# Side-chain replacements in a minibinder against adenylyl-sulfate kinase

The binder covered a surface of adenylyl-sulfate kinase formed mainly by two helices and a neighbouring strand. Leucine, valine, isoleucine and phenylalanine side chains made much of this surface hydrophobic, with polar and charged residues among them. All structures and binding outcomes described here were computed, and none was measured.

Target sequence: MRVYWLTGLSAAGKTTLARELARRLRIKGEQVVLLDGDELREVFGAVSVNTDNHGRESRLALAFQYAHLCRILARQGLIVVIATISLFREIHTWNRKNLPGYFEVYLKVPIEELRRRDPKGIYRRFDAGELTDVAGLDLQVDEPEAADWVVEFQLGRSAEEIADELMNRLMEKNHEN

Starting binder sequence: MTRFQRVMQEFGRRLKEEMGASRKQILKNQAKVLKQLIKSVGGEDREELKRMYRETKRKIAAV

This is the structural model for those sequences.
């Protein structure tokens, strides 16, 4: 049983890596549930009636909803791959204690590169004053302190290459010598 | 009971216990999770989830 928690700021490549990891695990015969925090926000945002969906408290509450769903799925023998920002110390601590086979990957990308990528226009809209409460800008985040892998940014390294390294690291942990 | 049926049962139990959700609220939230899970899996799992989603929608209409 395993929960792959892929975290990082907007535009860090979490969704692309999650899709590639899920694909490779499925090829190996694993039953994988692929989750994305943006899509889950639509699901769980409707149940949060008394919190601001954009502030720290609201985002933390949503992140716990994602974590609980991951646990429920993993306890049924499903492999969970989730791509989410959810950069809160409270979440990282809870996940490590409570999620079966928790494996945390932090995609650490400099803000300058995130701004260059900006596939959803989030950073441009923030800079234009059209958007607030952006993680890593005006909304403080907690950088993971004990991620199983911190993926340092390298110019030109593809999501496929990152997924190759991830699969190798997973094999090293479970490899029979 | 299938794995996804157990997932929905446990999800519903938490909504009741932690949020005091009514039966109708539980069913509506279960439907939303099912809709997301349909997007998140493939093959026979997706077809099972679609059947569960339709059943859940029927239960909502009956409440």
């Amino acid at each position: 049983m395993r929960v792959y928690w892929l975290t990082g700021l907007s535009a860090a490549g979490k969704t692309t890596l999650a899709r590639e990891l899920a694909r490779r695990l499925r090829i190996k015969g694993e039953q994988v549930v692929l989750l994305d925090g943006d899509e889950l926000r639509e699901v769980f945002g409707a149940v949060s009636v008394n919190t601001d969906n954009h502030g720290r408290e609201s985002r933390l509450a949503l992140a716990f909803q994602y974590a609980h769903l991951c646990r429920i799925l993993a306890r049924q023998g499903l492999i969970v791959v989730i791509a989410t920002i959810s950069l809160f110390r409270e979440i990282h601590t809870w996940n490590r204690k409570n999620l079966p086979g928790y494996f945390e990957v932090y995609l650490k990308v400099p803000i300058e590169e995130l701004r260059r990528r900006d596939p959803k226009g989030i950073y441009r809209r923030f800079d234009a004053g059209e958007l607030t409460d952006v993680a890593g800008l005006d909304l403080q985040v907690d950088e993971p302190e004990a991620a199983d892998w911190v993926v340092e940014f390298q110019l030109g390294r593809s999501a496929e290459e990152i997924a190759d390294e991830l699969m190798n690291r997973l094999m090293e942990k479970n490899h029979e010598n | 009971m299938t794995r996804f049926q157990r997932v929905m049962q446990e999800f519903g139990r938490r909504l009741k216990e932690e949020m005091g959700a009514s039966r109708k609220q539980i069913l509506k939230n279960q439907a939303k999770v099912l809709k997301q899970l349909i997007k998140s899996v493939g093959g026979e799992d997706r077809e099972e989830l679609k059947r569960m989603y339709r059943e859940t929608k029927r239960k909502i209409a009956a409440v």

The binder had 63 residues in three helices. Its first helix lay along target His68, Ile72, Leu73 and Gln76, while its second met target Leu34, Glu39 and Val43. Each design was made from, and compared with, the best obtained up to that point, called the working design.

## 1. R3L, R6M and K32I

Together, R3L, R6M and K32I probably impaired binding. In the binder's first helix, Leu3 still touched target Gln76 but lacked the hydrogen bond from Arg3 to target Gln31, and Met6 gave up the bond from Arg6 to Gln76. In the second helix, Ile32 packed against target Glu39, Leu40 and Val43. The binder also shifted, so the lost bonds were only one possible cause. The starting design was kept.

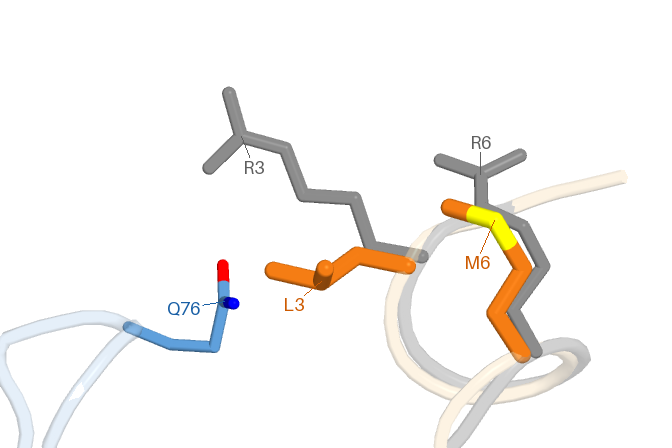
R3L and R6M near target Gln76, with the old binder laid onto the new pose, old side chains in gray, new ones in orange and target residues in blue. Each close-up shows one of several predicted models, with close polar atoms joined by dashes; the text follows the consensus of the predictions, so the two can differ.

## 2. F11M, M19I and S40I

Predicted binding dropped sharply with F11M, M19I and S40I, and the binder could not be placed reliably. Binder Phe11 had rested on target Phe44, Met19 on target Val47, and Ser40 had hydrogen-bonded to target Arg26 and the Leu34 backbone. A branched isoleucine may have fitted poorly so close to the strand, but no single replacement could be blamed. All were discarded.

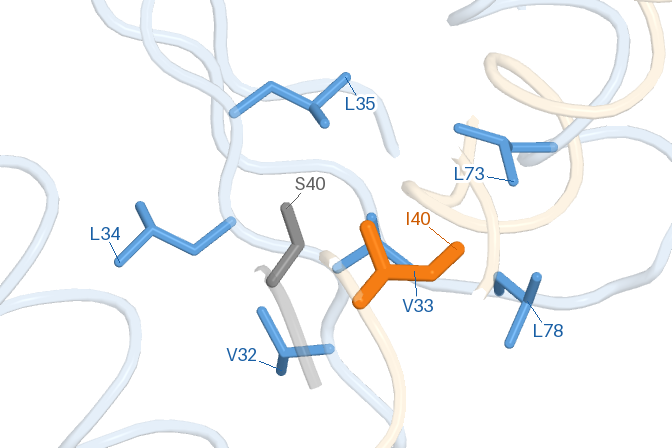
S40I near target Val33, Leu34 and Leu35, with the variant laid onto the earlier design's pose.

## 3. R14Y

The predicted effect of R14Y was to improve binding greatly. Arg14, in the binder's first helix, had hydrogen-bonded to and packed against target His68. Tyr14 lost the bond but lay against both His68 and target Gln65, suggesting that a broad, rigid ring suited this patch better than a flexible cation. Binder Phe11 also reached target Leu69, and binder Gln25 and Asn29 met target Val47 and Phe44, respectively. This became the working design.

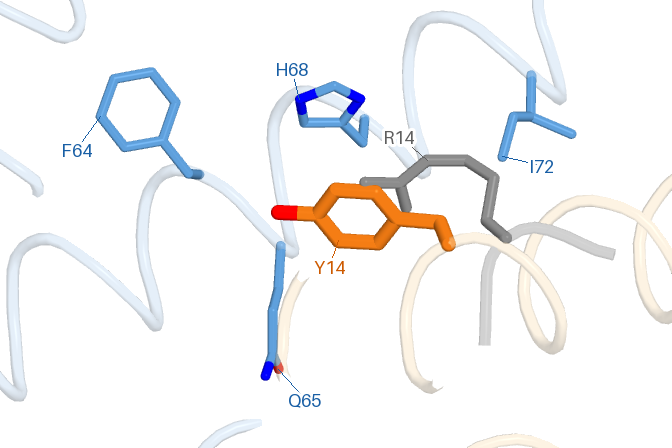
R14Y beside target Phe64, Gln65, His68 and Ile72.

## 4. E10A

E10A was computed to be strongly unfavorable. Alanine touched target Ile72, as glutamate had, while the binder's second helix lost contacts with target Leu35 and Phe44. Removing a negative charge near target Arg75 might have mattered, but the contacts did not clearly explain so large a decline. Binder Glu10 was retained.

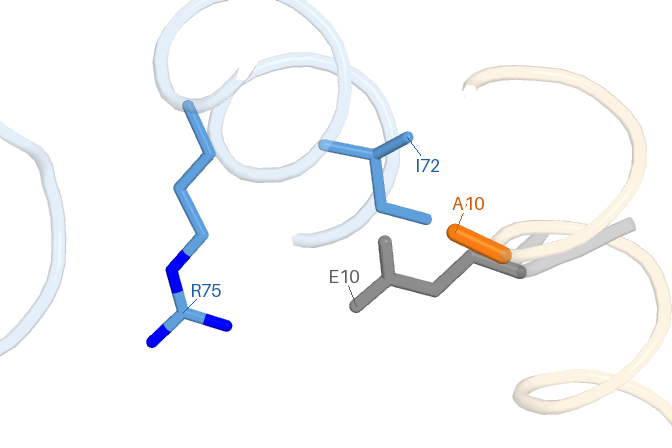
E10A beside target Ile72 and Arg75.

## 5. F4Y, E10R and Q25L

With F4Y, E10R and Q25L, predicted affinity fell far below that of the working design. Binder Tyr4 only grazed target Leu78, against which Phe4 had packed, perhaps because the added hydroxyl suited this nonpolar spot poorly. Binder Arg10 still touched target Ile72 despite the reversed charge, and Leu25 kept the contact with target Val47. The individual effects could not be separated, and none of the replacements was kept.

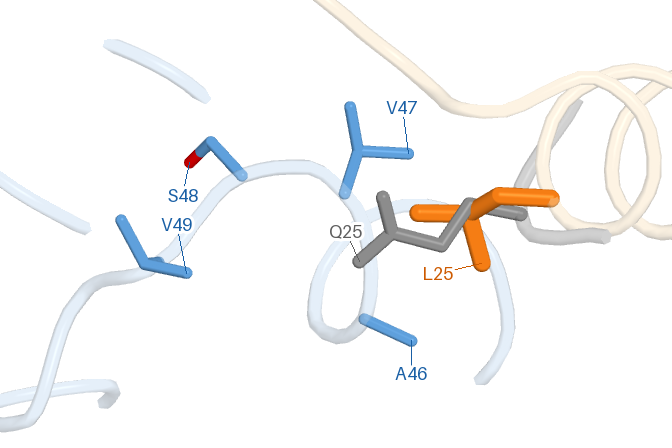
Q25L beside target Ala46, Val47, Ser48 and Val49.

## 6. E10D, A21P and Q25H

E10D, A21P and Q25H probably weakened binding considerably. Binder Asp10 preserved the charge and the contact with target Ile72, and loop position 21 stayed clear of the target. Binder His25, however, lost target Val47, and binder Gln36 lost its contact with target Leu35 and its hydrogen bond to the Asp36 backbone. The second helix may therefore have sat less securely. The working design was unchanged.

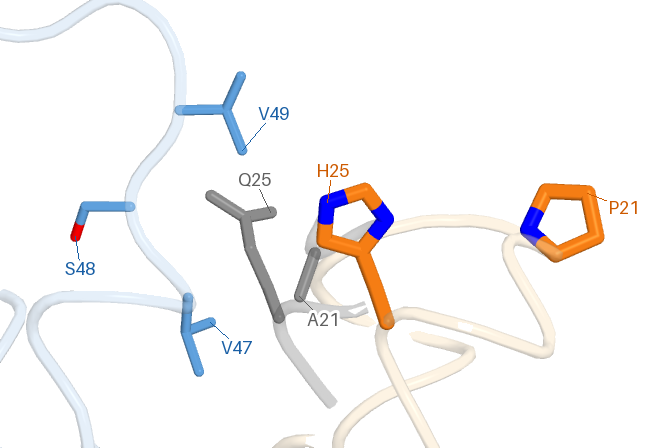
Q25H and A21P, shown with target Val47, Ser48 and Val49.

## 7. N29L, K32R and Q36Y

Given N29L, K32R and Q36Y, all in the binder's second helix, predicted binding rose. Asn29 had touched only target Phe44, whereas Leu29 also met Val43 and Val47. Arg32 hydrogen-bonded to the backbone of target Glu42 and Val43, where Lys32 had bonded to that of Glu39.

Binder Tyr36 kept the glutamine's contacts with target Leu35, Leu40 and the Asp36 backbone, adding packing against Glu39 and Val43 and a hydrogen bond to Glu39. Fuller coverage of this partly hydrophobic helix plausibly explained the gain, and the replacements were carried forward as a group.

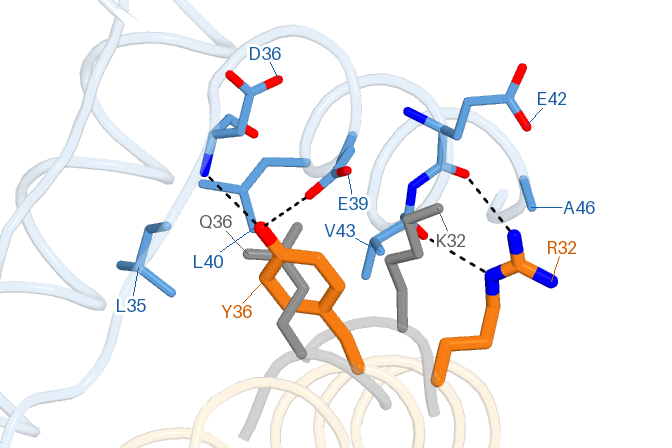
Q36Y and K32R beside target Leu35, Asp36, Glu39, Leu40, Glu42 and Val43.

## 8. E10A, F11L and A21L

The combination of E10A, F11L and A21L did essentially nothing to predicted binding. Binder Ala10 and Leu11 both touched target Ile72, although Leu11 lost the phenylalanine's contact with target Phe44. Leu21 made no lasting contact. Since E10A alone had been costly earlier, its effect apparently depended on the surrounding sequence. The working design was retained.

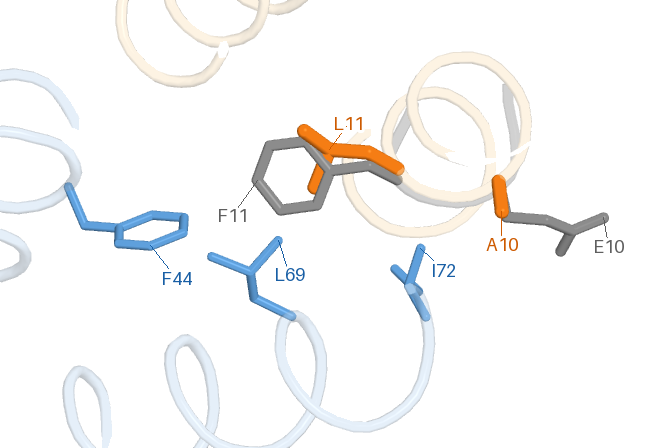
F11L and E10A beside target Phe44, Leu69 and Ile72.

## 9. Y36F

Y36F was predicted to be unfavorable. Without the hydroxyl, the binder's ring packed against target Leu34, Leu35 and Glu39, but the hydrogen bonds to Glu39 and the Asp36 backbone disappeared, as did the contacts with Leu40 and Val43. This single replacement suggested that the hydroxyl both satisfied polar groups and positioned the ring. Tyr36 stayed.

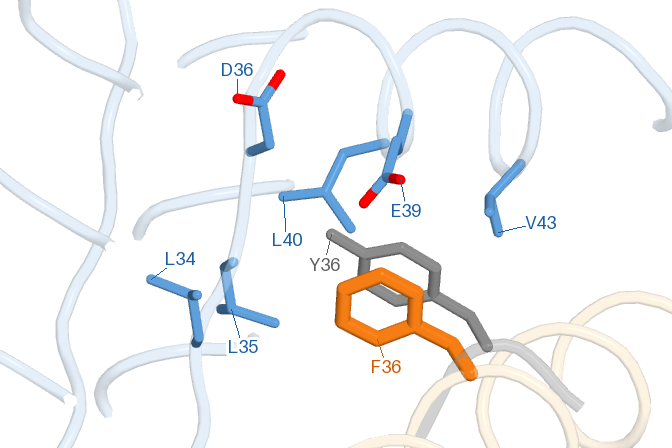
Y36F beside target Leu34, Leu35, Asp36, Glu39, Leu40 and Val43.

## 10. R3Y

R3Y left predicted affinity below that of the working design. Like the arginine, binder Tyr3 hydrogen-bonded to target Gln31 and packed against Gln76 and Leu78, but it lacked the bond to the Gln76 backbone. That loss, or an awkward fit of the ring at the end of the target helix, may have been responsible. The replacement was discarded.

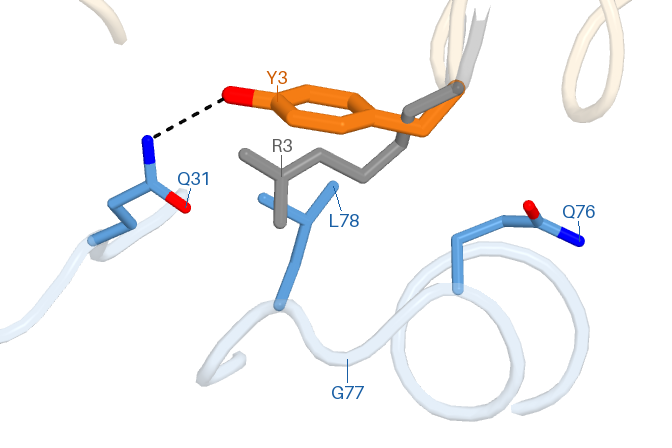
R3Y beside target Gln31, Gln76, Gly77 and Leu78.

## 11. E10Q, L37W and S40A

E10Q, L37W and S40A probably impaired binding severely. Binder Gln10 remained on target Ile72, and Trp37 reached target Leu69 and Leu73, where Leu37 had only brushed target Val33 and Leu35. Binder Ala40 lost the serine's hydrogen bonds to target Arg26 and Leu34. Either that loss or the tryptophan's bulk could have outweighed the new packing, and the design was set aside.

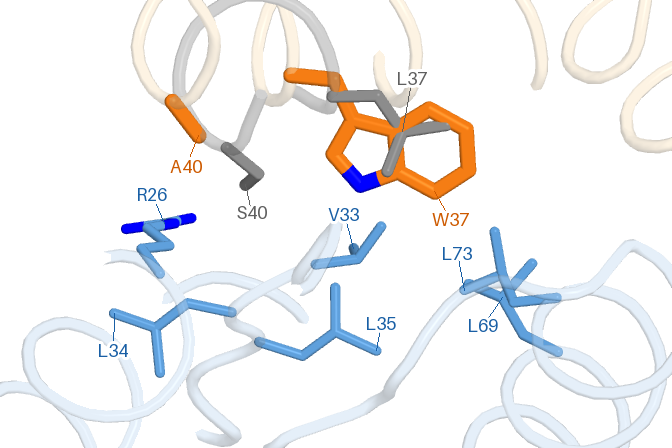
L37W and S40A beside target Arg26, Val33, Leu34, Leu35, Leu69 and Leu73.

## 12. R32Y

Modelled binding dropped steeply with R32Y. Binder Arg32 had hydrogen-bonded to the backbone of target Glu42 and Val43 and packed against Val43 and Ala46; tyrosine kept only Ala46. Carbonyls near the end of a helix are good partners for a flexible, positively charged donor, a role the ring apparently could not fill. Arg32 was retained.

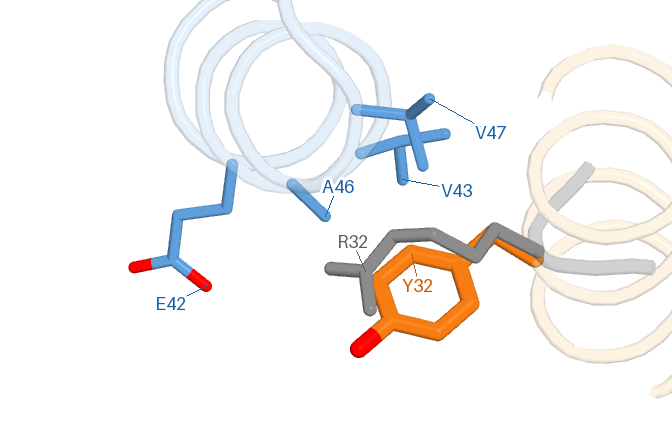
R32Y beside target Glu42, Val43, Ala46 and Val47.

## 13. V7K, Y14S and V33Y

V7K, Y14S and V33Y were together predicted to reduce binding greatly, and the binder adopted a different pose. Binder Val7 had nestled against target Ile72, Leu73 and Gln76, whereas Lys7 scarcely reached Gln76. Ser14 touched target Ile72 instead of His68. Binder Tyr33, replacing a valine with only marginal contacts, packed against target Leu73, Gln76 and Leu78 and hydrogen-bonded to Gln76. Charge and bulk introduced between the helices may have displaced the binder. None of these replacements was kept.

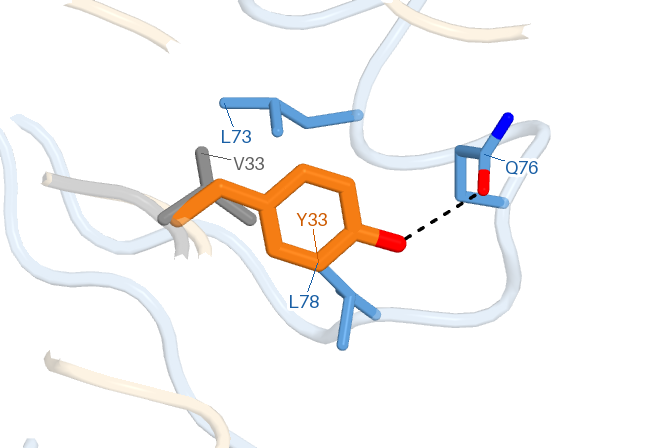
V33Y near target Leu73, Gln76 and Leu78, with the old binder laid onto the new pose.

## 14. R6W, E10K and L29D

In the model, R6W, E10K and L29D were highly unfavorable. Binder Trp6 touched target Gln76 without the arginine's hydrogen bond, and Lys10 stayed on target Ile72. Binder Asp29 largely left the patch of target Val43, Phe44 and Val47, while Arg32 lost its backbone bonds. A carboxylate facing hydrophobic side chains was a plausible cause, though it was not tested alone. The working design stood.

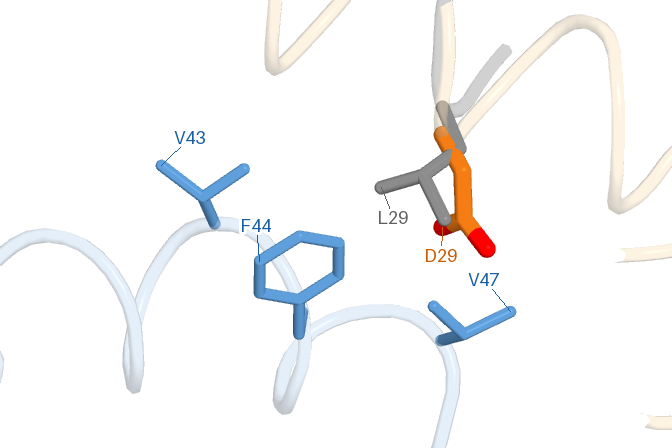
L29D beside target Val43, Phe44 and Val47.

## 15. R3I, F11Y and E47A

With R3I, F11Y and E47A, predicted affinity improved over the working design. Binder Ile3 gave up the arginine's hydrogen bonds and packed only against target Leu78. Tyr11 kept target Ile72 but lost Phe44, and binder Tyr14 gained Ile72. Position 47, in the binder's third helix, made no persistent contact before or after. The contacts did not readily account for the gain, and all three replacements were carried forward.

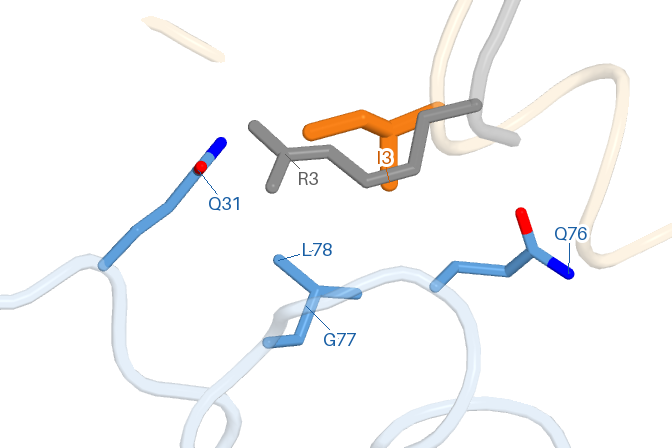
R3I beside target Gln31, Gln76, Gly77 and Leu78.

## 16. I3R, F4M and Y36K

I3R, F4M and Y36K probably weakened binding greatly. Binder Arg3 recovered its hydrogen bonds, and Met4 still touched target Leu78. Binder Lys36 formed a salt bridge with target Glu39, but binder Lys39 lost its own, and the tyrosine's packing against target Leu40 and Val43 and bond to the Asp36 backbone vanished. Consistent with Y36F, a charge pair seemed a poor substitute for the tyrosine, although the other replacements may have contributed. The design was discarded.

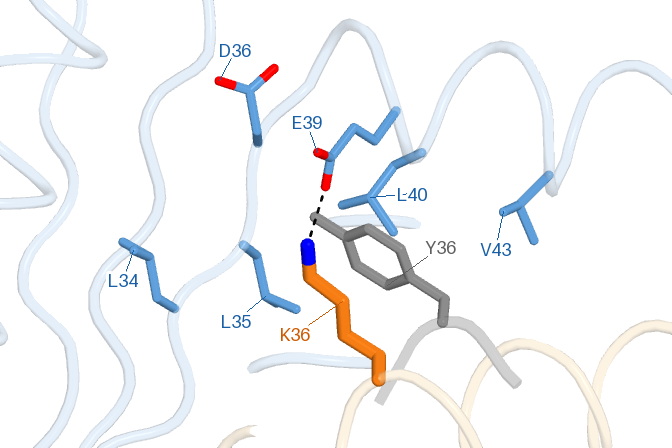
Y36K beside target Leu34, Leu35, Asp36, Glu39, Leu40 and Val43.

## 17. R6E

Predicted binding stayed about level with R6E. Binder Glu6 packed against target Gln76 without the arginine's hydrogen bond, and the salt bridge from binder Lys39 to target Glu39 also lapsed. Neither interaction appeared essential in this setting. The working design was retained.

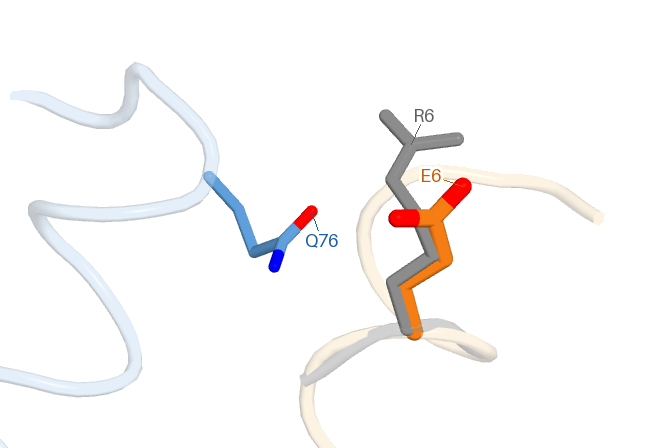
R6E beside target Gln76.

## The final design and the preferences of the target

The best design overall was design 15, which carried R3I, F11Y, R14Y, N29L, K32R, Q36Y and E47A. Its interface was modelled with confidence, and its predicted binding was far better than that of the starting binder.

Final binder sequence: MTIFQRVMQEYGRYLKEEMGASRKQILKLQARVLKYLIKSVGGEDRAELKRMYRETKRKIAAV

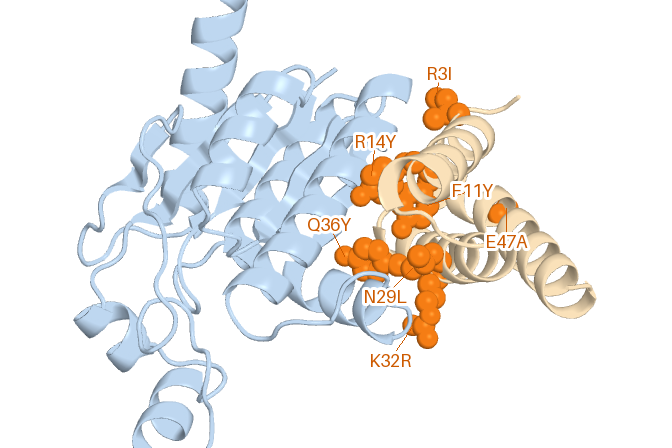
The final complex, with the target in pale blue, the binder in pale orange and side chains differing from the start as orange spheres.

The clearest preferences in the predictions came from single replacements. They favored tyrosine at binder position 14, against target His68, and at position 36, where a ring and hydroxyl could serve both the hydrophobic and the polar groups around target Leu35, Asp36 and Glu39. At binder position 32 they favored arginine over tyrosine, near the backbone of target Glu42 and Val43.

Less directly, the predictions favored nonpolar side chains at binder positions 3 and 4 against target Leu78, at 7 against Ile72 and Leu73, and at 29 near Val47, together with a small hydrogen-bonding serine at 40 beside the target strand. Glutamate was the safest choice at binder position 10, although its role depended on context, while position 6 tolerated charge reversal.

The predictions argued against removing the hydroxyl of binder Tyr36 or placing tyrosine at position 3 or 32. On the weaker evidence of combined replacements, they also disfavored charge at the hydrophobic positions 7 and 29, and added bulk at positions 33, 37 and 40.